Side-chain replacements in a minibinder against a Hymenobacter Roadblock/LAMTOR2 protein

A methionine on an exposed β-strand marks the middle of the binding site on the target, a Roadblock/LAMTOR2 domain-containing protein from Hymenobacter. Beside this strand runs a helix with an arginine near each end.

Target sequence: MPFSFLNRFSLRKITVGTTDDAGQAARTVLEQLLTELPEMLLACLVEVSSGRVLASYTTASALNPNQISLRYAKLLRQTDSALAARQIPGGPLTEMTLLLEDQLHLIRPLPTRGWYCFLAVRFADTNLGMASEILRRQTAQLQ

Starting binder sequence: MKKRYKIFLILEDDGEELVAEITFDVDDDLDDVLDAYEAFIDEINRDDGDDGGEEFLRRLRRR

Predicted structure:
Amino acid sequence: MPFSFLNRFSLRKITVGTTDDAGQAARTVLEQLLTELPEMLLACLVEVSSGRVLASYTTASALNPNQISLRYAKLLRQTDSALAARQIPGGPLTEMTLLLEDQLHLIRPLPTRGWYCFLAVRFADTNLGMASEILRRQTAQLQ
Amino acid sequence: MKKRYKIFLILEDDGEELVAEITFDVDDDLDDVLDAYEAFIDEINRDDGDDGGEEFLRRLRRR
């Protein structure tokens, strides 16, 4: 694959799904995350109700942002519905974290706008505590 | 070849953090992890009360 290495640099980009103020606010969060986590694999700002991606940062070998964002949006809605049905104290969720083989997936709801922020990073590049704190801090203005 | 994956749910109740840890032994595939989680949440979301819902309450811990 002689040219895929060169394409890696050209495929590290932020894509904004709308041209309005919402898309710009989402882009700003991704830029701030990238400053603190330059090796992050994928990050998205997503509308919970629809799974619509407002903005995404992708890498050449990253997960498909459109497919994963739809899936996590549904999981968040299902989880919050179950918590409410059982009257679990402290719902809705503050954060959902998946510990995978070599990656962390963090999902942080932003209820004021009806969004969530998704972040995927490798264990080699960070740890749960640092990634969670960075995510909380960089999304605080949108929460 | 099954591997162990963990999902943490974080909640905040009156300034205190509550954490539920859920563990799945599934094949080496993200979709299998998420399918197992959906099944677990579907059991909690059922209206009869004695299965997944009680399991979830037993998993909640203060941090």
């Amino acid at each position: 694959m002689p040219f895929s290495f060169l394409n890696r640099f050209s495929l590290r980009k932020i894509t904004v799904g709308t041209t309005d103020d919402a898309g710009q606010a989402a882009r700003t969060v991704l830029e701030q995350l990238l400053t603190e986590l330059p090796e992050m694999l994928l990050a998205c700002l997503v509308e919970v109700s629809s799974g619509r991606v407002l903005a995404s940062y992708t890498t050449a070998s990253a997960l498909n942002p459109n497919q994963i964002s739809l899936r996590y949006a549904k999981l968040l809605r299902q989880t919050d519905s179950a918590l409410a049905a059982r009257q679990i104290p402290g719902g809705p969720l503050t954060e959902m974290t998946l510990l995978l083989e070599d990656q962390l997936h963090l999902i942080r709801p932003l209820p004021t706008r009806g969004w969530y922020c998704f972040l995927a990073v490798r264990f080699a590049d960070t740890n749960l505590g640092m990634a969670s704190e960075i995510l909380r801090r960089q999304t605080a203005q949108l929460q | 070849m099954k591997k162990r994956y963990k999902i943490f749910l974080i909640l905040e109740d009156d300034g205190e953090e509550l954490v539920a840890e859920i563990t799945f032994d599934v094949d080496d595939d993200l979709d299998d992890v998420l399918d197992a989680y959906e099944a677990f949440i579907d059991e909690i979301n059922r209206d009869d009360g004695d299965d997944g819902g009680e399991e979830f309450l037993r998993r909640l811990r203060r941090r």

In the starting model, the first strand of the 63-residue binder paired with target residues Thr94 to Leu99, which include that methionine, Met96. The binder's first helix followed the target helix from Arg71 to Arg86. All residues numbered 68 or higher belong to the target. Structures and effects alike were computed, the effects from interface scores, and none was measured experimentally. Each design was compared with its parent sequence, the best obtained up to that point.

Predicted binding was unchanged by L18F+D28Q+I41M. Met41 lay against target Gln78 and Thr79, as isoleucine had. Gln28 removed a negative charge from the vicinity of target Glu101 without evident benefit, suggesting that the repulsion had cost little.

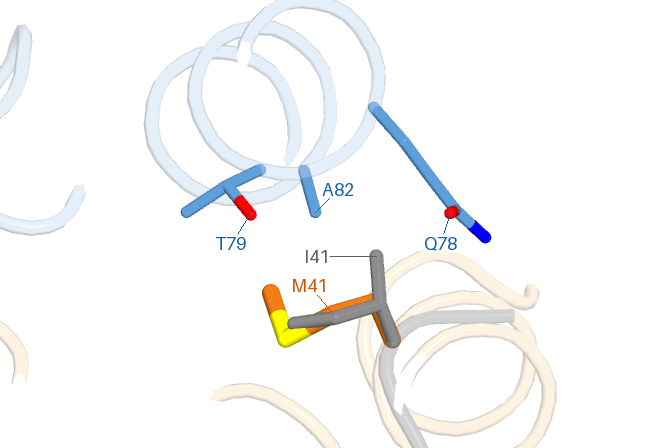
I41M beside target Gln78, Thr79 and Ala82, with the old side chain gray, the new one orange and target residues blue. Only one of the repeated predictions is pictured each time, with dashes for its possible hydrogen bonds; a bond that most other predictions lack is treated as absent in the text.

K3R+F8L+L11M also left computed binding level. Arg3 preserved the salt bridge to target Glu101, and Leu8 the backbone pairing with Thr97. Met11 retained leucine's contacts with target Gly90 and Leu93 and also reached Leu83, so each position kept its chemical character.

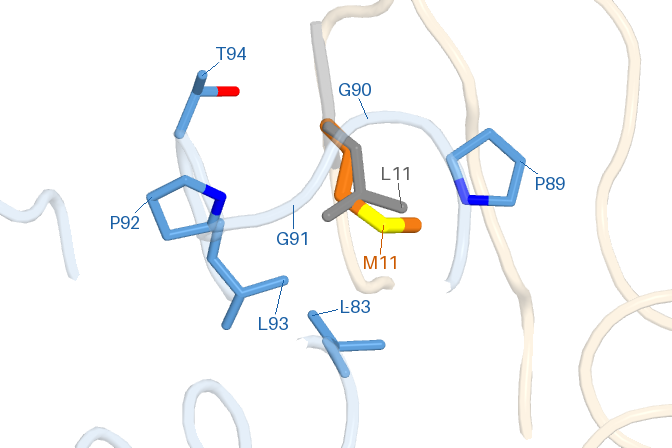
L11M with target Leu83 and the segment from Pro89 to Thr94.

The design Y37H+E43L+R46Y was predicted to bind worse. Tyr37 had touched target Leu75 and Met96 and hydrogen-bonded to Thr79, whereas His37 kept only Leu75. A smaller, polar ring may fill this largely nonpolar space poorly. Leu43 only grazed target Arg86, and Tyr46 maintained the backbone hydrogen bond to it.

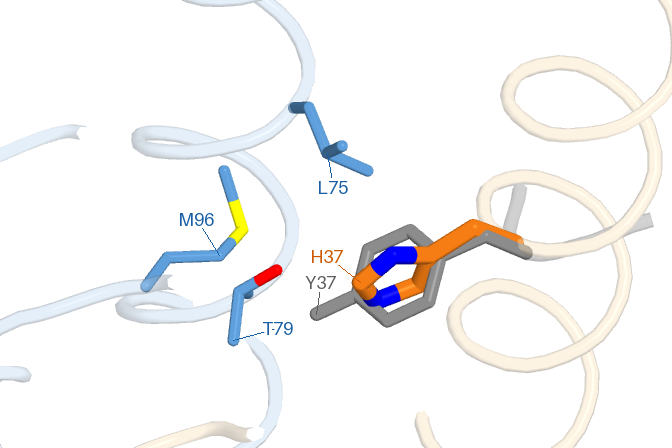
Y37H with target Leu75, Thr79 and Met96.

With K6I+F8W+L34K, computed binding went down sharply. Ile6 and Trp8 added contacts with target Leu99 and Leu128, respectively, but Lys34 lost leucine's contact with Leu75, and binder Asp31 lost its salt bridge to Arg71. Placing a positive charge against target Arg71 was a plausible cause.

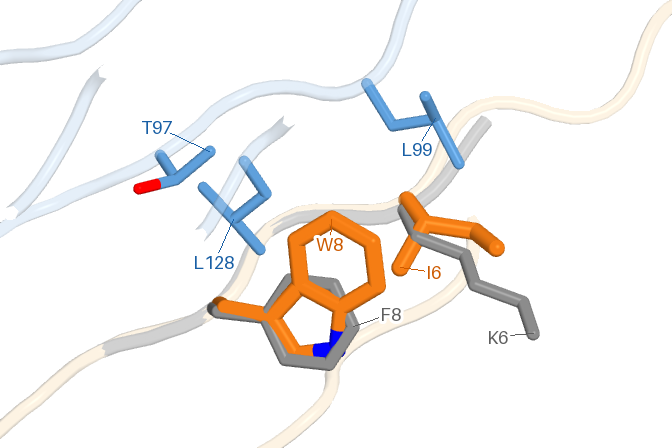
F8W and K6I with target Thr97, Leu99 and Leu128.

F8K+I10F+D28E made no appreciable difference to predicted binding. Lys8 gave up side-chain contact with target Thr97, which Phe10 now touched, and both retained their backbone hydrogen bonds. These positions appeared to accept quite different side chains while the strands stayed paired.

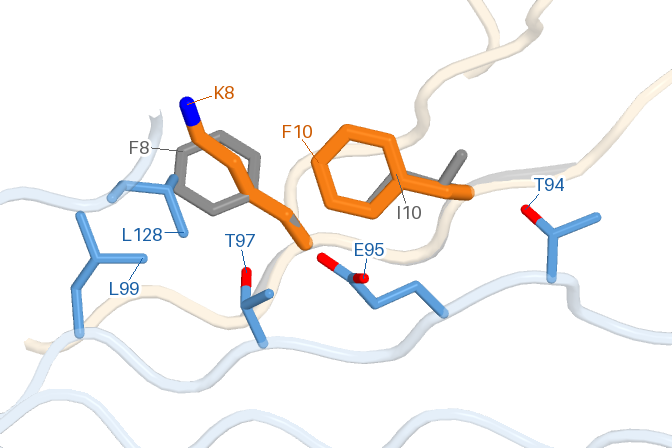
I10F and F8K with target Thr94, Glu95, Thr97 and Leu99.

Predicted binding was reduced by K3H+L11Q+D35E. His3 and Glu35 lost the salt bridges to target Glu101 and Arg71, respectively. Gln11 left target Leu93 and hydrogen-bonded to the Gly91 backbone. The loss of charge pairing, of nonpolar packing or of both could have been responsible.

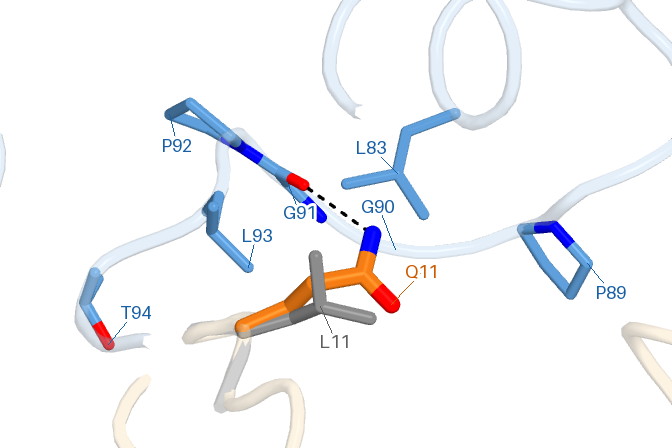
L11Q with target Leu83, Gly91, Pro92 and Leu93.

Y5W+D28E+N45V+F56W was inferior by the score. Phe56 had rested on target Leu83 and Ile88, but Trp56 found no lasting contact, perhaps because it was too bulky. Trp5 kept target Leu100 and lost Glu101, while Val45 still touched Ala82. Neither tryptophan was examined separately.

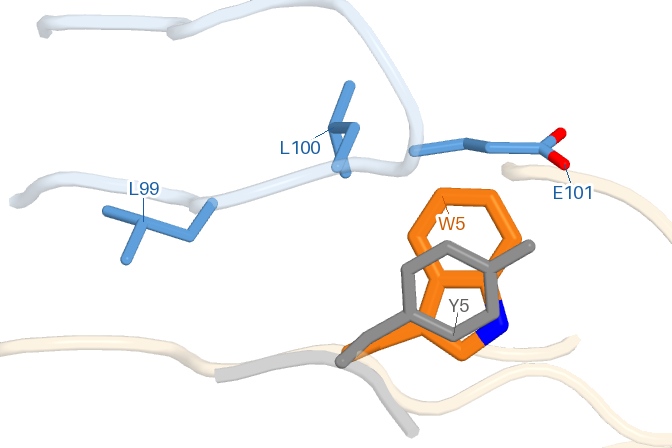
Y5W with target Leu99, Leu100 and Glu101.

K6W+D28K+Y37M+I41T was predicted to bind about as well as the parent sequence. Like histidine, Met37 retained only target Leu75, so tyrosine's hydrogen bond seemed dispensable here. Methionine's nonpolar character may have suited the site better, or new contacts may have compensated: Trp6 lay against target Leu99, and Thr41 hydrogen-bonded to Gln78.

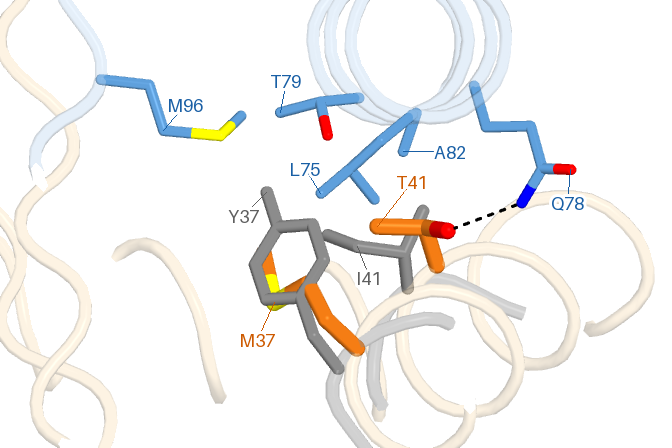
I41T and Y37M with target Leu75, Gln78, Thr79 and Met96.

Computed binding held steady with E12Y+L34H+L57V. His34 preserved leucine's contacts with target Arg71, Tyr72 and Leu75 and added a hydrogen bond to Tyr72. Binder Asp31 again lost its salt bridge, so that loss alone was unlikely to explain the drop seen with Lys34. Tyr12 exchanged a backbone bond to target Gly90 for contact with Thr94, and Val57 stayed on Ile88.

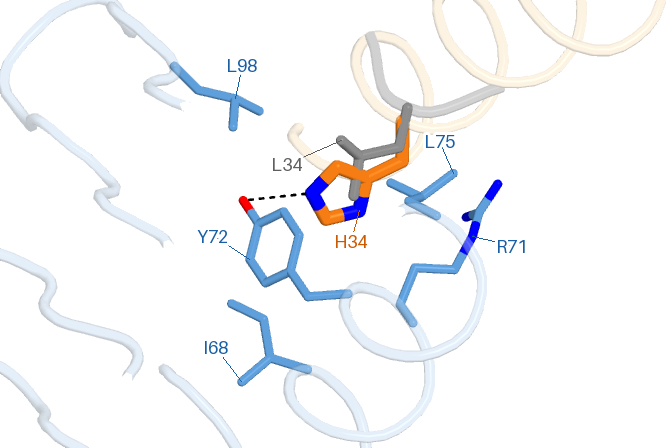
L34H with target Ile68, Arg71, Tyr72, Leu75 and Leu98.

The design K3R+I10P+N45D+G53A was predicted to bind much more weakly. Ile10 had paired through its backbone with target Thr94 and Glu95, and Pro10 lost that pairing, although another hydrogen bond to Thr94 formed. Proline lacks an amide hydrogen and fits β-strands poorly, making it the likeliest cause. Arg3 kept its salt bridge, and Asp45 remained against target Ala82.

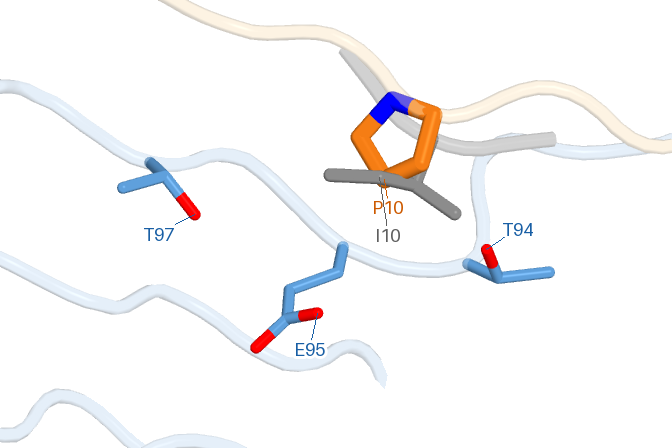
I10P with target Thr94, Glu95 and Thr97.

K3R+G15D+L18R+G49A was equivalent to the parent sequence by the score. Arg3 again reproduced lysine's pairing with target Glu101, suggesting that either positive residue served. Arg18 gained contact with target Gly90, whereas the loop residues Asp15 and Ala49 had little or no part in the interface.

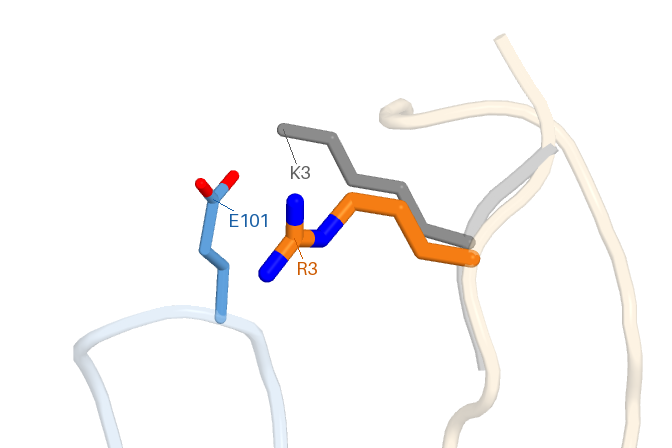
K3R with target Glu101.

Under K6W+I10S+D35E+N45I, predicted binding was unchanged. Ser10, unlike proline, kept the pairing with target Thr94 and Glu95, supporting the view that this position acted mainly through its backbone. Glu35 lost the salt bridge to target Arg71 at no net cost, while Trp6 added contact with Leu99 and Ile45 stayed on Ala82.

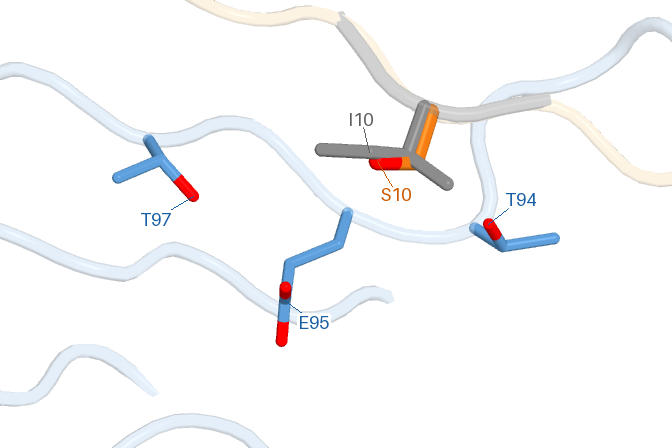
I10S with target Thr94, Glu95 and Thr97.

F8L+L9R+L34N+N45K greatly reduced predicted binding. The binder shifted, and Leu8 paired with target Thr94 and Glu95 instead of Thr97. Leu9 had nestled against target Leu93 and Met96, whereas Arg9 hydrogen-bonded to the backbone of Ile88, Pro89 and Gly91. The strand may have slipped to avoid burying a charge. Asn34 also put a small polar group against target Leu75 and may have contributed.

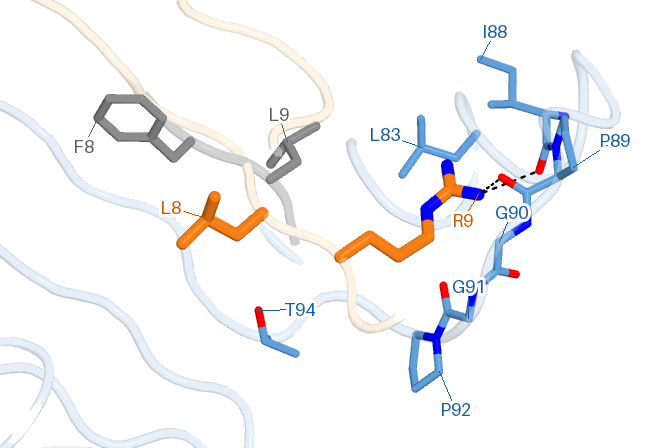
L9R and F8L, with the old binder laid onto the new pose, near target Ile88 to Pro92 and Thr94.

Computed binding went down with K3Y+L11K+D28N+L57M. Tyr3 touched target Glu101 but could not form a salt bridge. Lys11, much like glutamine, left target Leu93 and hydrogen-bonded to the loop backbone at Pro89 and Gly91. Met57 gained contact with target Arg86, but the new interactions apparently did not offset the losses.

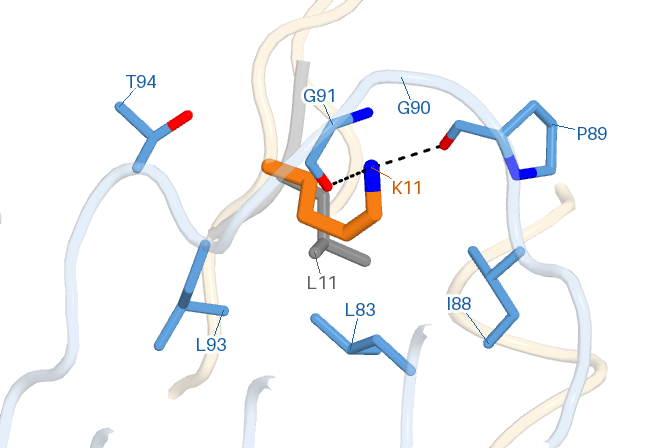
L11K with target Leu83, Ile88, Pro89, Gly91 and Leu93.

L11Q+D13Q+D28M was predicted to bind far worse. Gln11 again traded target Leu93 for a hydrogen bond to Gly91, and Gln13 lost Pro89 while bonding to the Gly90 backbone. Binder Lys3 was retained this time, strengthening the inference that position 11 needed a nonpolar side chain. The contacts did not explain why the drop was so large.

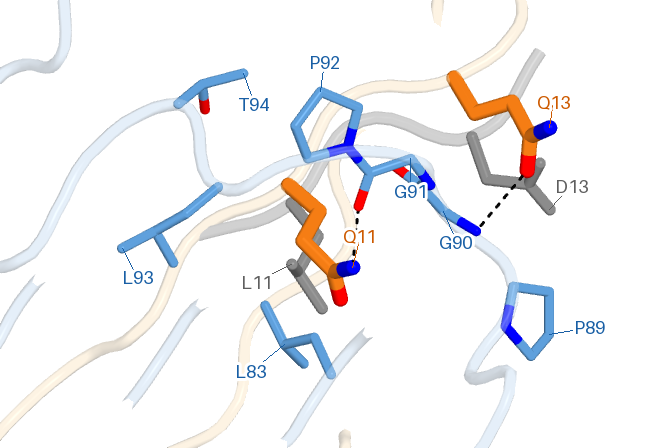
L11Q and D13Q with target Leu83 and the segment from Pro89 to Thr94.

Predicted binding was improved by F8L+E12I+G52A+R61K, and this design became the parent sequence. Ile12 lay against target Thr94 in place of glutamate's backbone bond to Gly90. Elsewhere, binder Glu38 gained a salt bridge to target Lys74 and a hydrogen bond to Gln78. Leu8 stayed paired with target Thr97, while Ala52 and Lys61 made no lasting contact. Because F8L and a Tyr12 touching Thr94 had each appeared in neutral designs, isoleucine's preference for strands may have mattered, but no replacement was isolated.

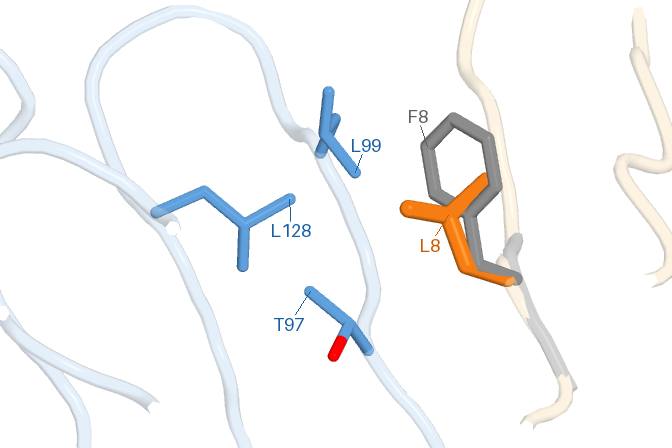
F8L with target Thr97, Leu99 and Leu128.

L18Y+V33A+Y37E was far inferior to the new parent sequence by the score. Glu37 kept target Leu75 but lost Met96 and Thr79, and probably paid heavily for carrying a charge into nonpolar surroundings. Ala33 gave up marginal contacts with target Leu98 and Leu100, as Tyr18 did with Pro89.

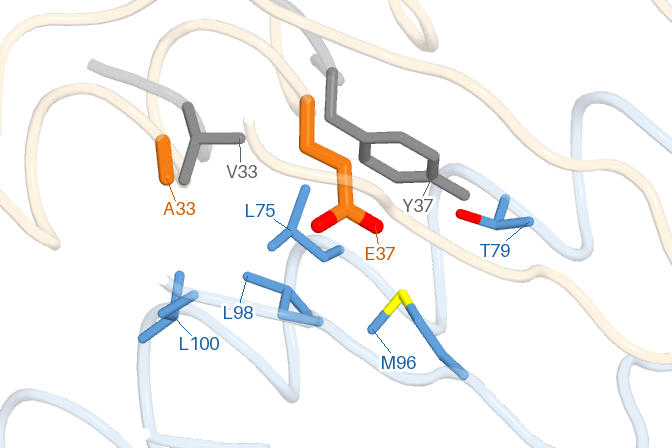
Y37E and V33A with target Leu75, Thr79, Met96, Leu98 and Leu100.

The design D31E+N45E+G53Y was predicted to bind more tightly, and its replacements were kept. Gly53 had only brushed target Arg86 and Ile88, whereas Tyr53 lay against both. Glu45 retained asparagine's hydrogen bond to target Ser81 and extended its packing from Ala82 to Ser81 and Ala85. Glu31 preserved the salt bridge to target Arg71. Fuller coverage of the end of the target helix could account for the gain, although the individual contributions were not resolved.

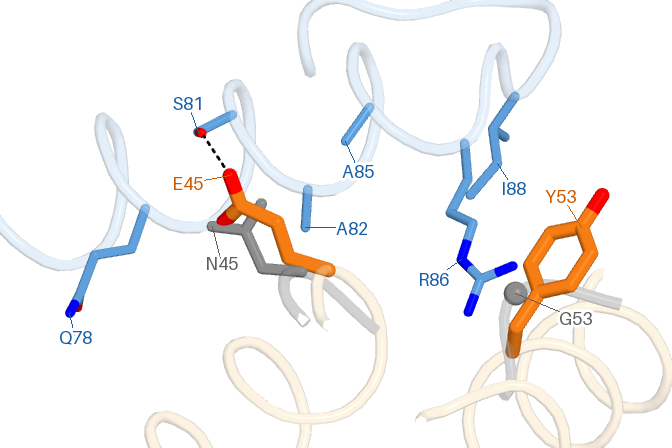
N45E and G53Y with target Ser81, Ala82, Ala85, Arg86 and Ile88.

This design was the best overall and differed from the starting binder by F8L+E12I+D31E+N45E+G52A+G53Y+R61K. Its interface was modelled with confidence and also included a salt bridge between binder Asp50 and target Arg86.

Final binder sequence: MKKRYKILLILIDDGEELVAEITFDVDDDLEDVLDAYEAFIDEIERDDGDDAYEEFLRRLKRR

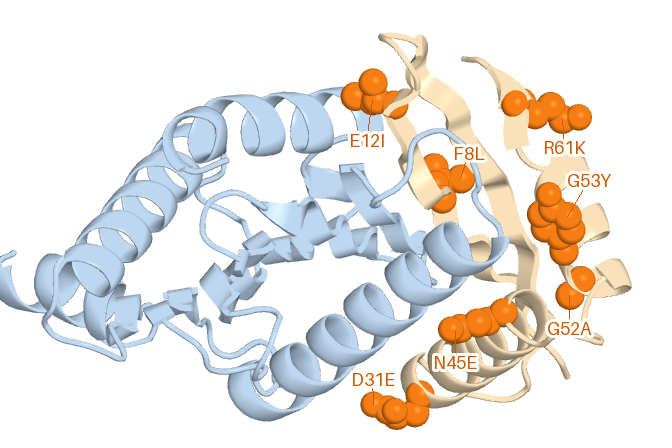
The final complex, with the target pale blue, the binder pale orange and side chains that differ from the start as orange spheres.

Taken together, the predictions favored a binder strand paired with target Thr94 to Leu99 through positions 6, 8 and 10. These positions accepted varied side chains, but proline at 10 was disfavored. The intervening residues supplied nonpolar packing: Ile7 and Leu9 against target Met96, and leucine or methionine at 11 against Leu93. Designs with arginine at 9, or glutamine or lysine at 11, were predicted to bind worse despite their new hydrogen bonds.

On the binder's first helix, the predictions favored leucine or histidine at 34 and tyrosine or methionine at 37, both against target Leu75. They disfavored designs with lysine or asparagine at 34, or histidine or glutamate at 37. Around this core, the preferred arrangement had lysine or arginine at 3 for target Glu101, acidic residues facing Arg71 and Lys74, isoleucine at 12 on Thr94, and glutamate at 45 beside Ser81. Binder Tyr53 and Phe56 covered target Leu83, Arg86 and Ile88, a patch that tryptophan at 56 failed to engage. Although these preferences were inferred from combined replacements, the predictions generally favored an intact strand pairing and a nonpolar core, with complementary charges at the rim.